# Editing a minibinder against ribosome-binding factor A

The target is ribosome-binding factor A from Candidatus Vogelbacteria: MPDLHHHRLERSLTELVAKFINQEASTQSLVTVTRLKLSEDQYHADIYISVLPEAEERAALAFVKNHLSELRDYVKKQANFRSLPHFTVDLDYEEKARQMGS

The starting binder has 81 residues: SKEDKAEEEMEEVIKHFKRNLDRYFGGEPFSVKVKETKKTPDSVEYLLIFSSKNSSVYYVVQFEYNYKKGKPTFKLTLYRR

Backbone model:
């Protein structure tokens, strides 16, 4: 692994993002951060979520999208990052494809 | 029955954890304990306690199913031990 710091940062961001979502999200859905992809230059982080039930996917995705600046503030308070990535979020379509295989 | 529907929706939470095991317990197997905590003519509440032997954390999902609405609600909390 040529960049252990990149992977540690990715895991730390994943944990903070998951904690924020669990504290703030609607009780109408259960939202899991399945992975976070931090860009090589570390300026962008793509968040992927899985949502239960499926009917609440759009609402949960909209919630997270609408709270990305609050998420950034939360992460800033919780960690000593040199610079924070800009967050995006989308459903984890790879995870949805795996569900069809079961 | 309305109770069967609530159990079906509760099982979907357990399946959700199984699908996302890497996120919750780093790929390690987990146990679930189900505790009915409230029952009224209109609703039932369960606590689902997810834990693994090799983890210092466990997760509790407060699951409530409203029979009139036909919808569950969820509150996930992480605990460290």
């Amino acid at each position: 692994m040529p960049d252990l710091h990149h992977h540690r940062l990715e895991r730390s961001l994943t944990e903070l993002v998951a904690k924020f979502i669990n504290q703030e999200a609607s009780t109408q859905s259960l939202v899991t951060v399945t992975r976070l992809k931090l860009s090589e230059d570390q300026y962008h982080a793509d968040i992927y979520i899985s949502v239960l039930p499926e009917a609440e996917e759009r609402a949960a995705l909209a919630f997270v999208k609408n709270h990305l600046s609050e998420l950034r503030d939360y992460v800033k308070k919780q960690a000593n990052f040199r610079s924070l990535p800009h967050f995006t979020v989308d459903l984890d379509y790879e995870e949805k494809a795996r569900q069809m295989g079961s | 029955s309305k109770e069967d529907k609530a159990e079906e929706e509760m099982e979907e939470v357990i399946k959700h954890f199984k699908r996302n095991l890497d996120r919750y317990f780093g790929g390690e197997p987990f146990s679930v304990k189900v505790k009915e905590t409230k029952k009224t003519p209109d609703s039932v509440e369960y606590l689902l306690i997810f834990s693994s032997k090799n983890s210092s954390v466990y997760y509790v999902v407060q699951f409530e199913y409203n029979y009139k609405k036909g919808k569950p609600t969820f509150k996930l909390t992480l605990y460290r031990r």

The site centres on target strand residues L30 to T34 and S50 to L52, bordered by loop residues T27 to S29 and P53 and by helical residues including N22, E95 and Q99. The binder lays its first helix across these strands, with H16 and Y24 hydrogen-bonded to target T32. Its fourth strand places F74 against the target's loops and L30.

Every structure and outcome here is computed, and none is measured. Each mutant is made from, and compared with, the best design so far, called the reference.

## E12→Q/V13→I/N20→S

The E12→Q/V13→I/N20→S mutant is predicted to bind far less tightly than the reference. Binder E12 and V13 ordinarily rest on target L52, and binder N20 on target T32. The edits look mild, removing a charge, adding a carbon and shortening a polar side chain, but no reliable placement emerges to show which matters.

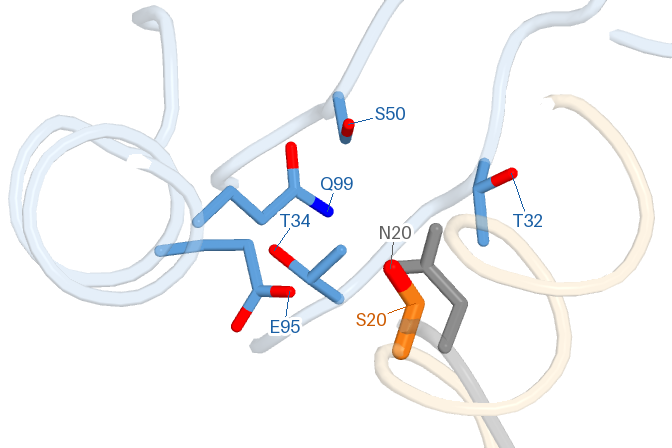
N20→S is shown near target T32, T34 and S50, with the old side chain gray, the new one orange and target residues blue. Only one of the repeated predictions is pictured each time, with dashes for its possible hydrogen bonds; the text goes by what most predictions agree on, which may be fewer bonds.

## N20→S/R23→F/P72→F

Carrying N20→S/R23→F/P72→F, the modelled complex appears about as stable as the reference, which stays in place. Binder S20 hydrogen-bonds to target T32 and the V33 backbone, while binder F23 leaves that threonine to cover target T14 and V33 to L36. Binder F72 remains peripheral. The gains may be offset by binder H16 losing its bond to target T32 and its contact with L30.

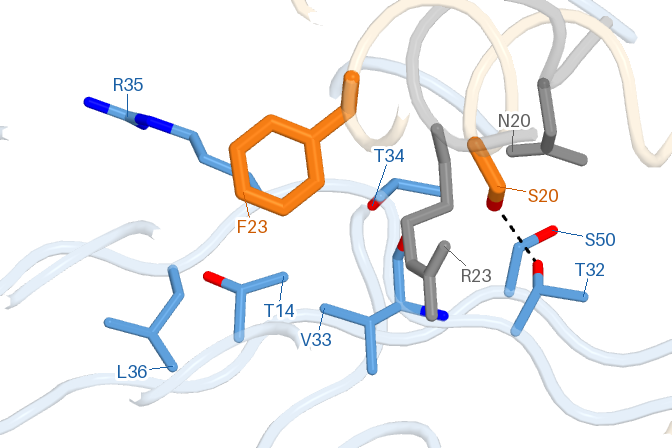
R23→F and N20→S are shown with target T14 and T32 to L36.

## V13→L/R19→Y/L76→Y

With V13→L/R19→Y/L76→Y, the binder is expected to hold the target far less firmly. The replaced residues touch target L52, Q99 and N22, respectively. Two rigid rings and a longer aliphatic side chain could be hard to accommodate, but without a dependable pose this remains conjecture.

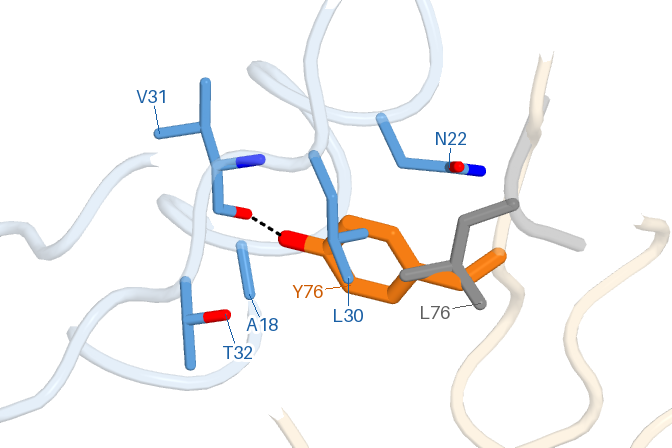
L76→Y is shown beside target A18, N22 and L30.

## R23→I/T73→A

The R23→I/T73→A mutant has lower predicted affinity than the reference. Binder I23 trades target T32 for T14, V33 and T34, while binder A73 only grazes target T27, which the threonine packed against. Either loss may outweigh the new packing.

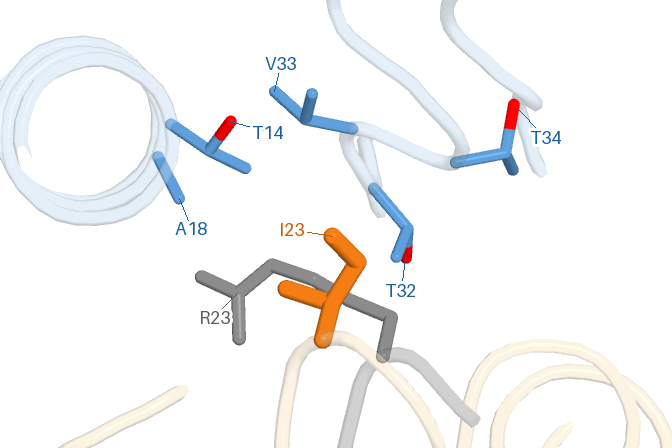
R23→I is shown with target T14, T32, V33 and T34.

## E12→Y/H16→N/F74→M

Carrying E12→Y/H16→N/F74→M, the complex appears far less stable in prediction and has no well-defined arrangement. Binder H16 normally spans target L30 and S50 to L52, and binder F74 covers target Q28 to L30 and P53. Removing both rings may cost too much packing, though the new tyrosine at a position facing target L52 could also contribute.

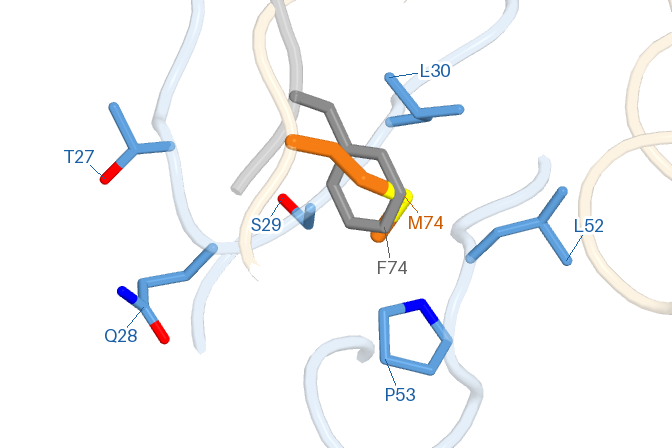
F74→M is shown with target T27 to L30, L52 and P53.

## V13→I/H16→V/F74→N

With V13→I/H16→V/F74→N, the predicted hold on the target is far weaker, again without a trustworthy pose. The same two rings disappear. Valine cannot reproduce the histidine's hydrogen bond to target T32, and asparagine offers little nonpolar surface to target L30 and P53. Neither effect is separable from V13→I.

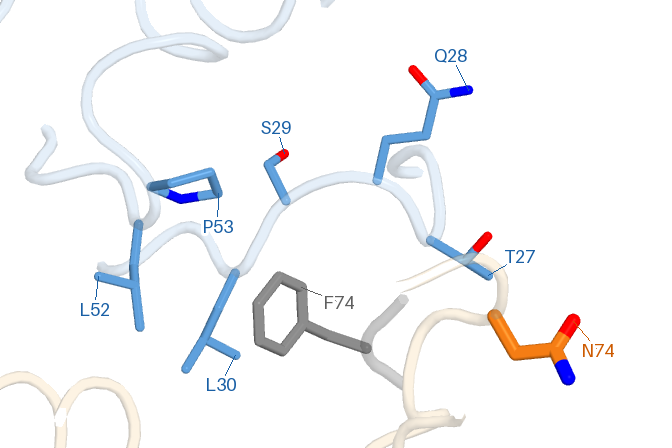
F74→N is shown near target L30 and P53, with the mutant laid onto the earlier design's pose.

## L21→N/I49→T/F74→Y

The L21→N/I49→T/F74→Y mutant is predicted to bind far more tightly and becomes the reference, with all three edits carried forward. Binder Y74 keeps the phenylalanine's packing and its backbone hydrogen bond with target T27, and also reaches target L52. The hydroxyl lengthens the side chain without sacrificing the ring, a plausible source of improvement. Binder positions 21 and 49 make no lasting target contact before or after, but may act through the fold.

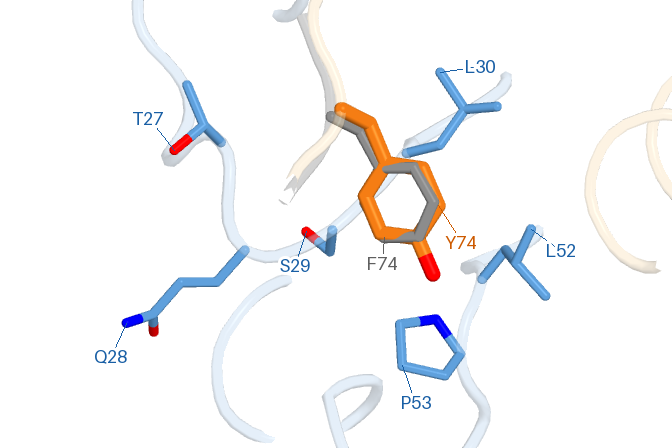
F74→Y is shown with target T27 to L30, L52 and P53.

## P72→A/Y74→K

Carrying P72→A/Y74→K, the computed complex appears far less stable than the new reference, and its geometry is uncertain. Binder P72 only brushes target T27 and Q28, though it may stiffen the strand. Lysine replaces the broad ring of binder Y74 with a flexible, charged chain, probably a poor match for target L30, L52 and P53.

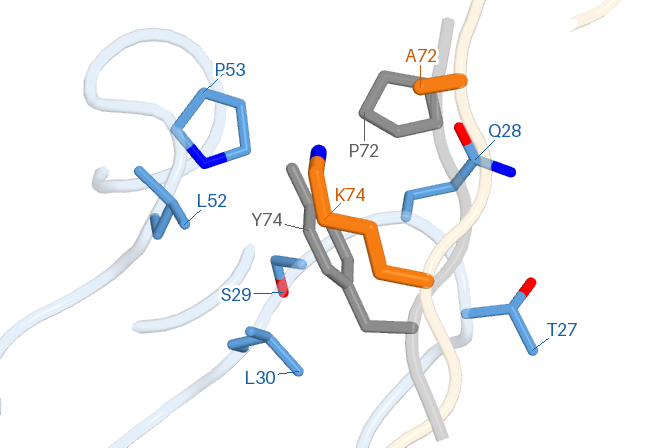
Y74→K and P72→A are shown near target T27, Q28 and P53.

## R19→H/Y74→L

With R19→H/Y74→L, the binder is expected to grip far less firmly, and its pose shifts. Binder L74 touches the same residues as the tyrosine but lacks the backbone bond with target T27. Binder H19 lies on target T32, giving up the arginine's hydrogen bond to target Q99, and binder V13 and H16 leave target L52. Hydrophobic contact at position 74 apparently does not suffice to preserve the interface.

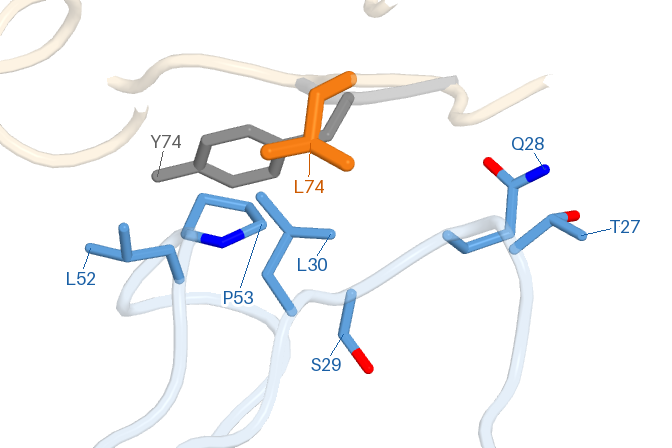
Y74→L is shown near target T27, L30 and L52, with the old binder laid onto the new pose.

## H16→F/R19→Y/N20→A

The H16→F/R19→Y/N20→A mutant has far lower predicted affinity. Binder F16 occupies the histidine's patch and adds target V51, but cannot hydrogen-bond to target T32. Binder Y19 touches target Q99 without bonding, and binder A20 scarcely reaches target T32. The lost polar bonds may explain the decline, along with binder V13 and Y74 slipping off target L52.

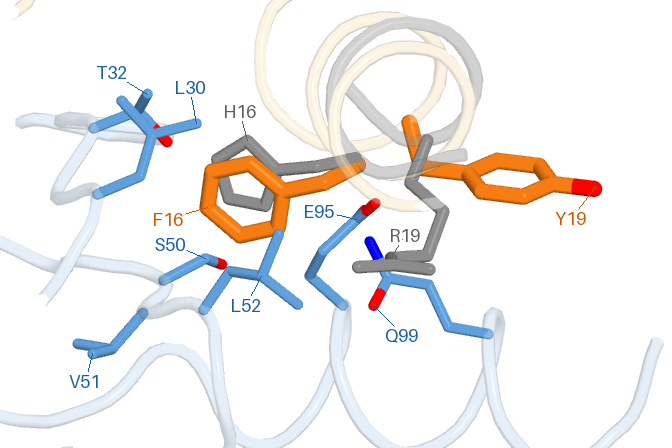
H16→F and R19→Y are shown with target T32, L52 and Q99.

## V13→W/R19→T/Y24→I

Carrying V13→W/R19→T/Y24→I, the modelled complex appears far less stable and settles into no credible pose. Tryptophan brings considerable bulk beside target L52, threonine lacks the arginine's reach toward target Q99, and isoleucine cannot replace the tyrosine's hydrogen bond to target T32. Any of these could contribute.

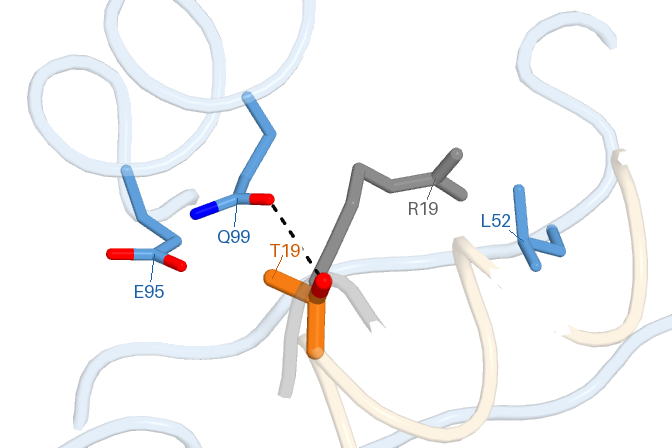
R19→T is shown with target L52, E95 and Q99.

## R23→N/F30→I

With R23→N/F30→I, the predicted grip is weaker. Binder N23 preserves the arginine's packing on target T32 and its hydrogen bond to the target's V33 backbone, and adds target T34. Binder position 30, in a loop, has no steady target contact with either side chain. The contacts do not account for this result.

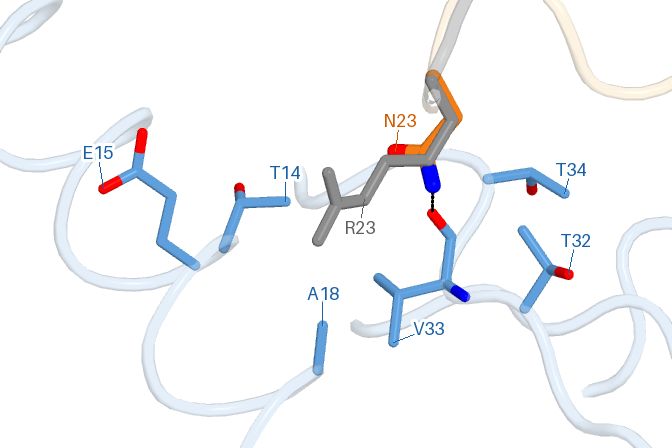
R23→N is shown with target T32, V33 and T34.

## R19→T/Y24→L/Y74→H

The R19→T/Y24→L/Y74→H mutant is predicted to bind less tightly, in a shifted pose. Binder H74 retains the backbone bond with target T27 and adds another to that residue's backbone, but packs only on target L30. Binder T19 bonds to target Q99 through backbone. Binder L24 loses the tyrosine's bond to target T32, which binder N20 and R23 also leave. New polar contacts seem not to repay these losses.

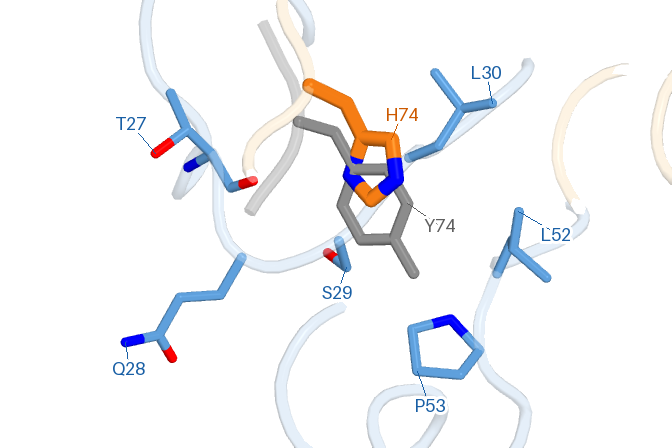
Y74→H is shown with target T27 to L30, L52 and P53.

## N20→K/Y24→H

Carrying N20→K/Y24→H, the complex appears far less stable in prediction. Binder K20 leaves target T32 for a hydrogen bond with target S50 and a salt bridge with E95. Binder R23 likewise departs, pairing with target D92 and E94, and binder H24 touches target T32 without bonding. Exposed salt bridges compete with water and may be poor substitutes for the contacts around this threonine.

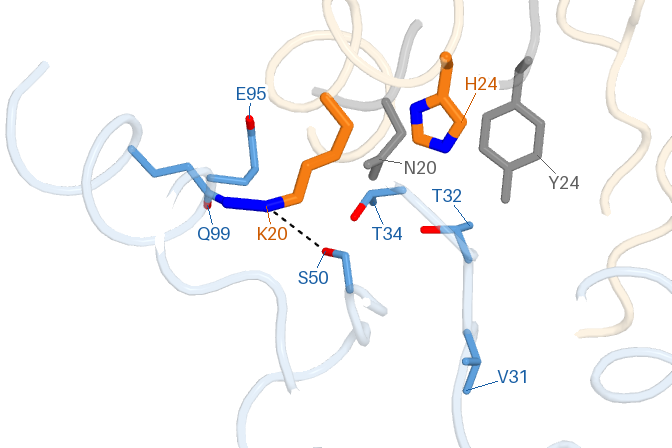
N20→K and Y24→H are shown with target T32, S50 and E95.

## H16→F/Y24→F/L76→K

With H16→F/Y24→F/L76→K, the binder is expected to hold far less firmly. Both phenylalanines pack on target T32, but neither can bond to its hydroxyl. Binder K76 loses the leucine's packing on target L30 and its backbone bond to target N22, while binder Y74 withdraws from target L52 and P53. Both the helix and the strand contacts thus appear compromised.

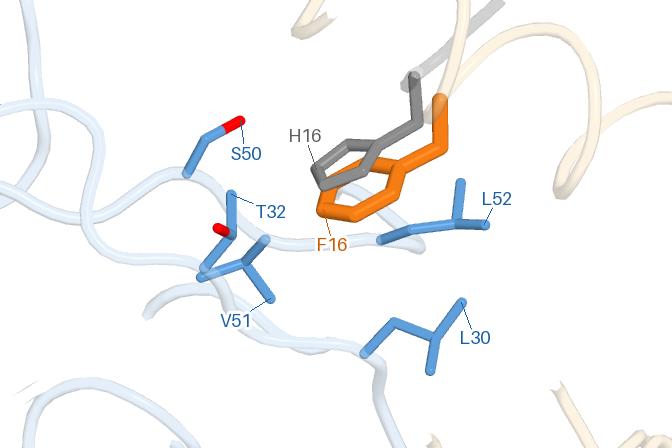
H16→F is shown with target L30, T32 and S50 to L52.

## F17→L/P72→K/Y74→H

The F17→L/P72→K/Y74→H mutant has far lower predicted affinity. Binder L17 and K72 skim the target, much like the residues they replace. Binder H74 again bonds to target T27 but misses target Q28, L52 and P53. Both H74 mutants lose this packing, suggesting that the smaller, more polar ring covers the patch inadequately.

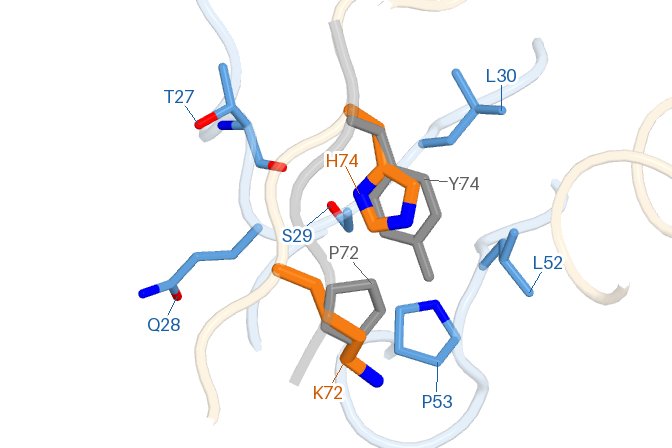
Y74→H and P72→K are shown with target T27 to L30 and P53.

## V13→L/F17→Q

Carrying V13→L/F17→Q, the computed complex appears about as stable as the reference, and neither edit is kept. In a shifted pose, binder L13 adds target L30 to its L52 contact. Binder Q17 packs on target L30, which the phenylalanine only grazed, and hydrogen-bonds to target T32. Binder H16 gives up those same two interactions, so the exchange may be roughly even.

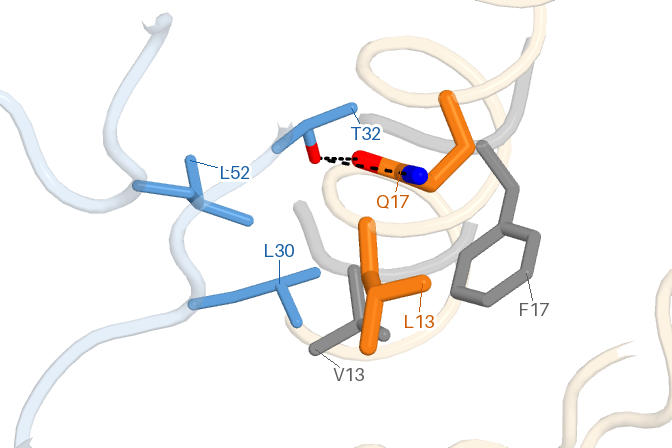
V13→L and F17→Q are shown with target L30, T32 and L52.

## H16→F/L76→A

With H16→F/L76→A, the predicted hold is weaker. Binder F16 once more gains target V51 at the expense of the hydrogen bond to target T32. Binder A76 keeps the backbone bond to target N22 but is too short to pack on target L30. All three F16 mutants fall behind, consistent with a preference for histidine, although none isolates the edit.

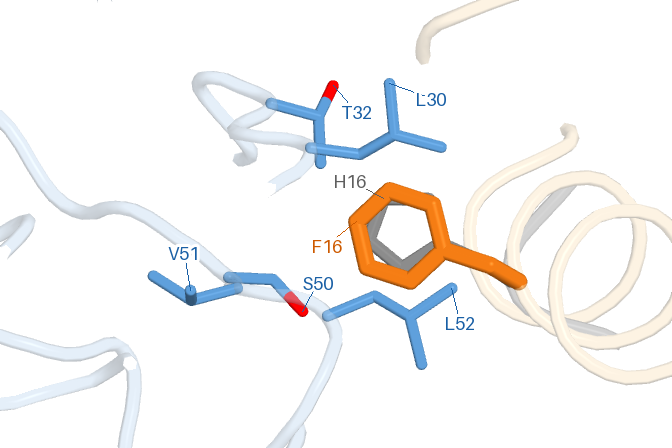
H16→F is shown against target L30, T32 and S50 to L52.

## K2→P/F17→M

The K2→P/F17→M mutant is predicted to bind more tightly and becomes the reference. Neither new residue touches the target steadily, and the phenylalanine's marginal contact with target L30 disappears. Binder R19 gains a salt bridge with target E95, while binder R23 loses its bond to the target's V33 backbone. Proline can suit the start of a helix and methionine may let it settle differently, but any such benefit is indirect and cannot be assigned to one edit.

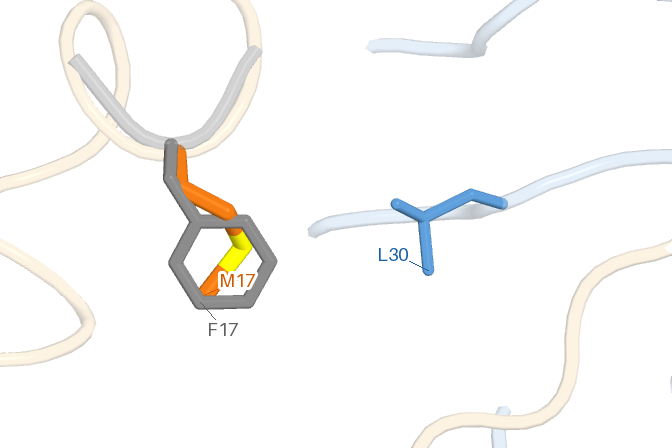
F17→M is shown near target L30.

## What the target wants from a binder

The best design carries K2→P/F17→M/L21→N/I49→T/F74→Y and is predicted to bind far more tightly than the starting design.

Its sequence is: SPEDKAEEEMEEVIKHMKRNNDRYFGGEPFSVKVKETKKTPDSVEYLLTFSSKNSSVYYVVQFEYNYKKGKPTYKLTLYRR

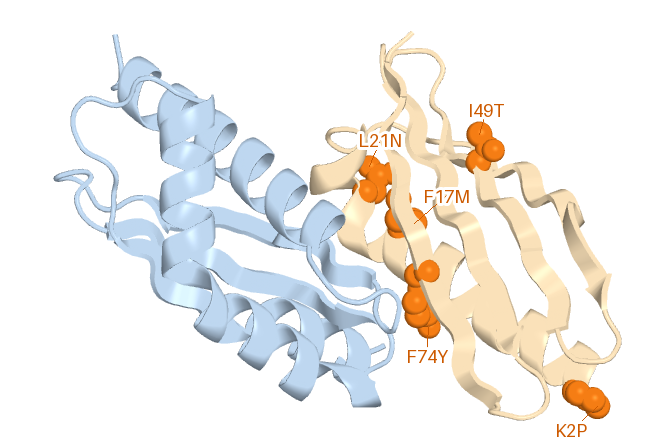
The whole final complex is shown with the target pale blue, the binder pale orange and side chains that differ from the start as orange spheres.

On the binder's strand, the predictions favor a large aromatic side chain at position 74, with tyrosine the best tried. It covers target Q28 to L30, L52 and P53 while its backbone bonds with target T27. Binder T73 and L76 flank it, the leucine packing on target L30 and bonding through its backbone to target N22.

On the helix, they favor side chains that combine packing with hydrogen bonding around target T32, as binder H16 and Y24 do, supported by N20 and R23. Both mutants that stay level after losing the H16 bond supply another to target T32. Binder E12 and a modest aliphatic residue at position 13 cover target L52, and the long, positive R19 reaches target E95 and Q99.

The predictions argue against smaller or nonaromatic residues at binder position 74, purely nonpolar ones at 16 and 24, and trading the contacts at target T32 for outlying salt bridges. Because edits come in groups, these preferences are inferences, and both improvements include positions that make no steady contact with the target.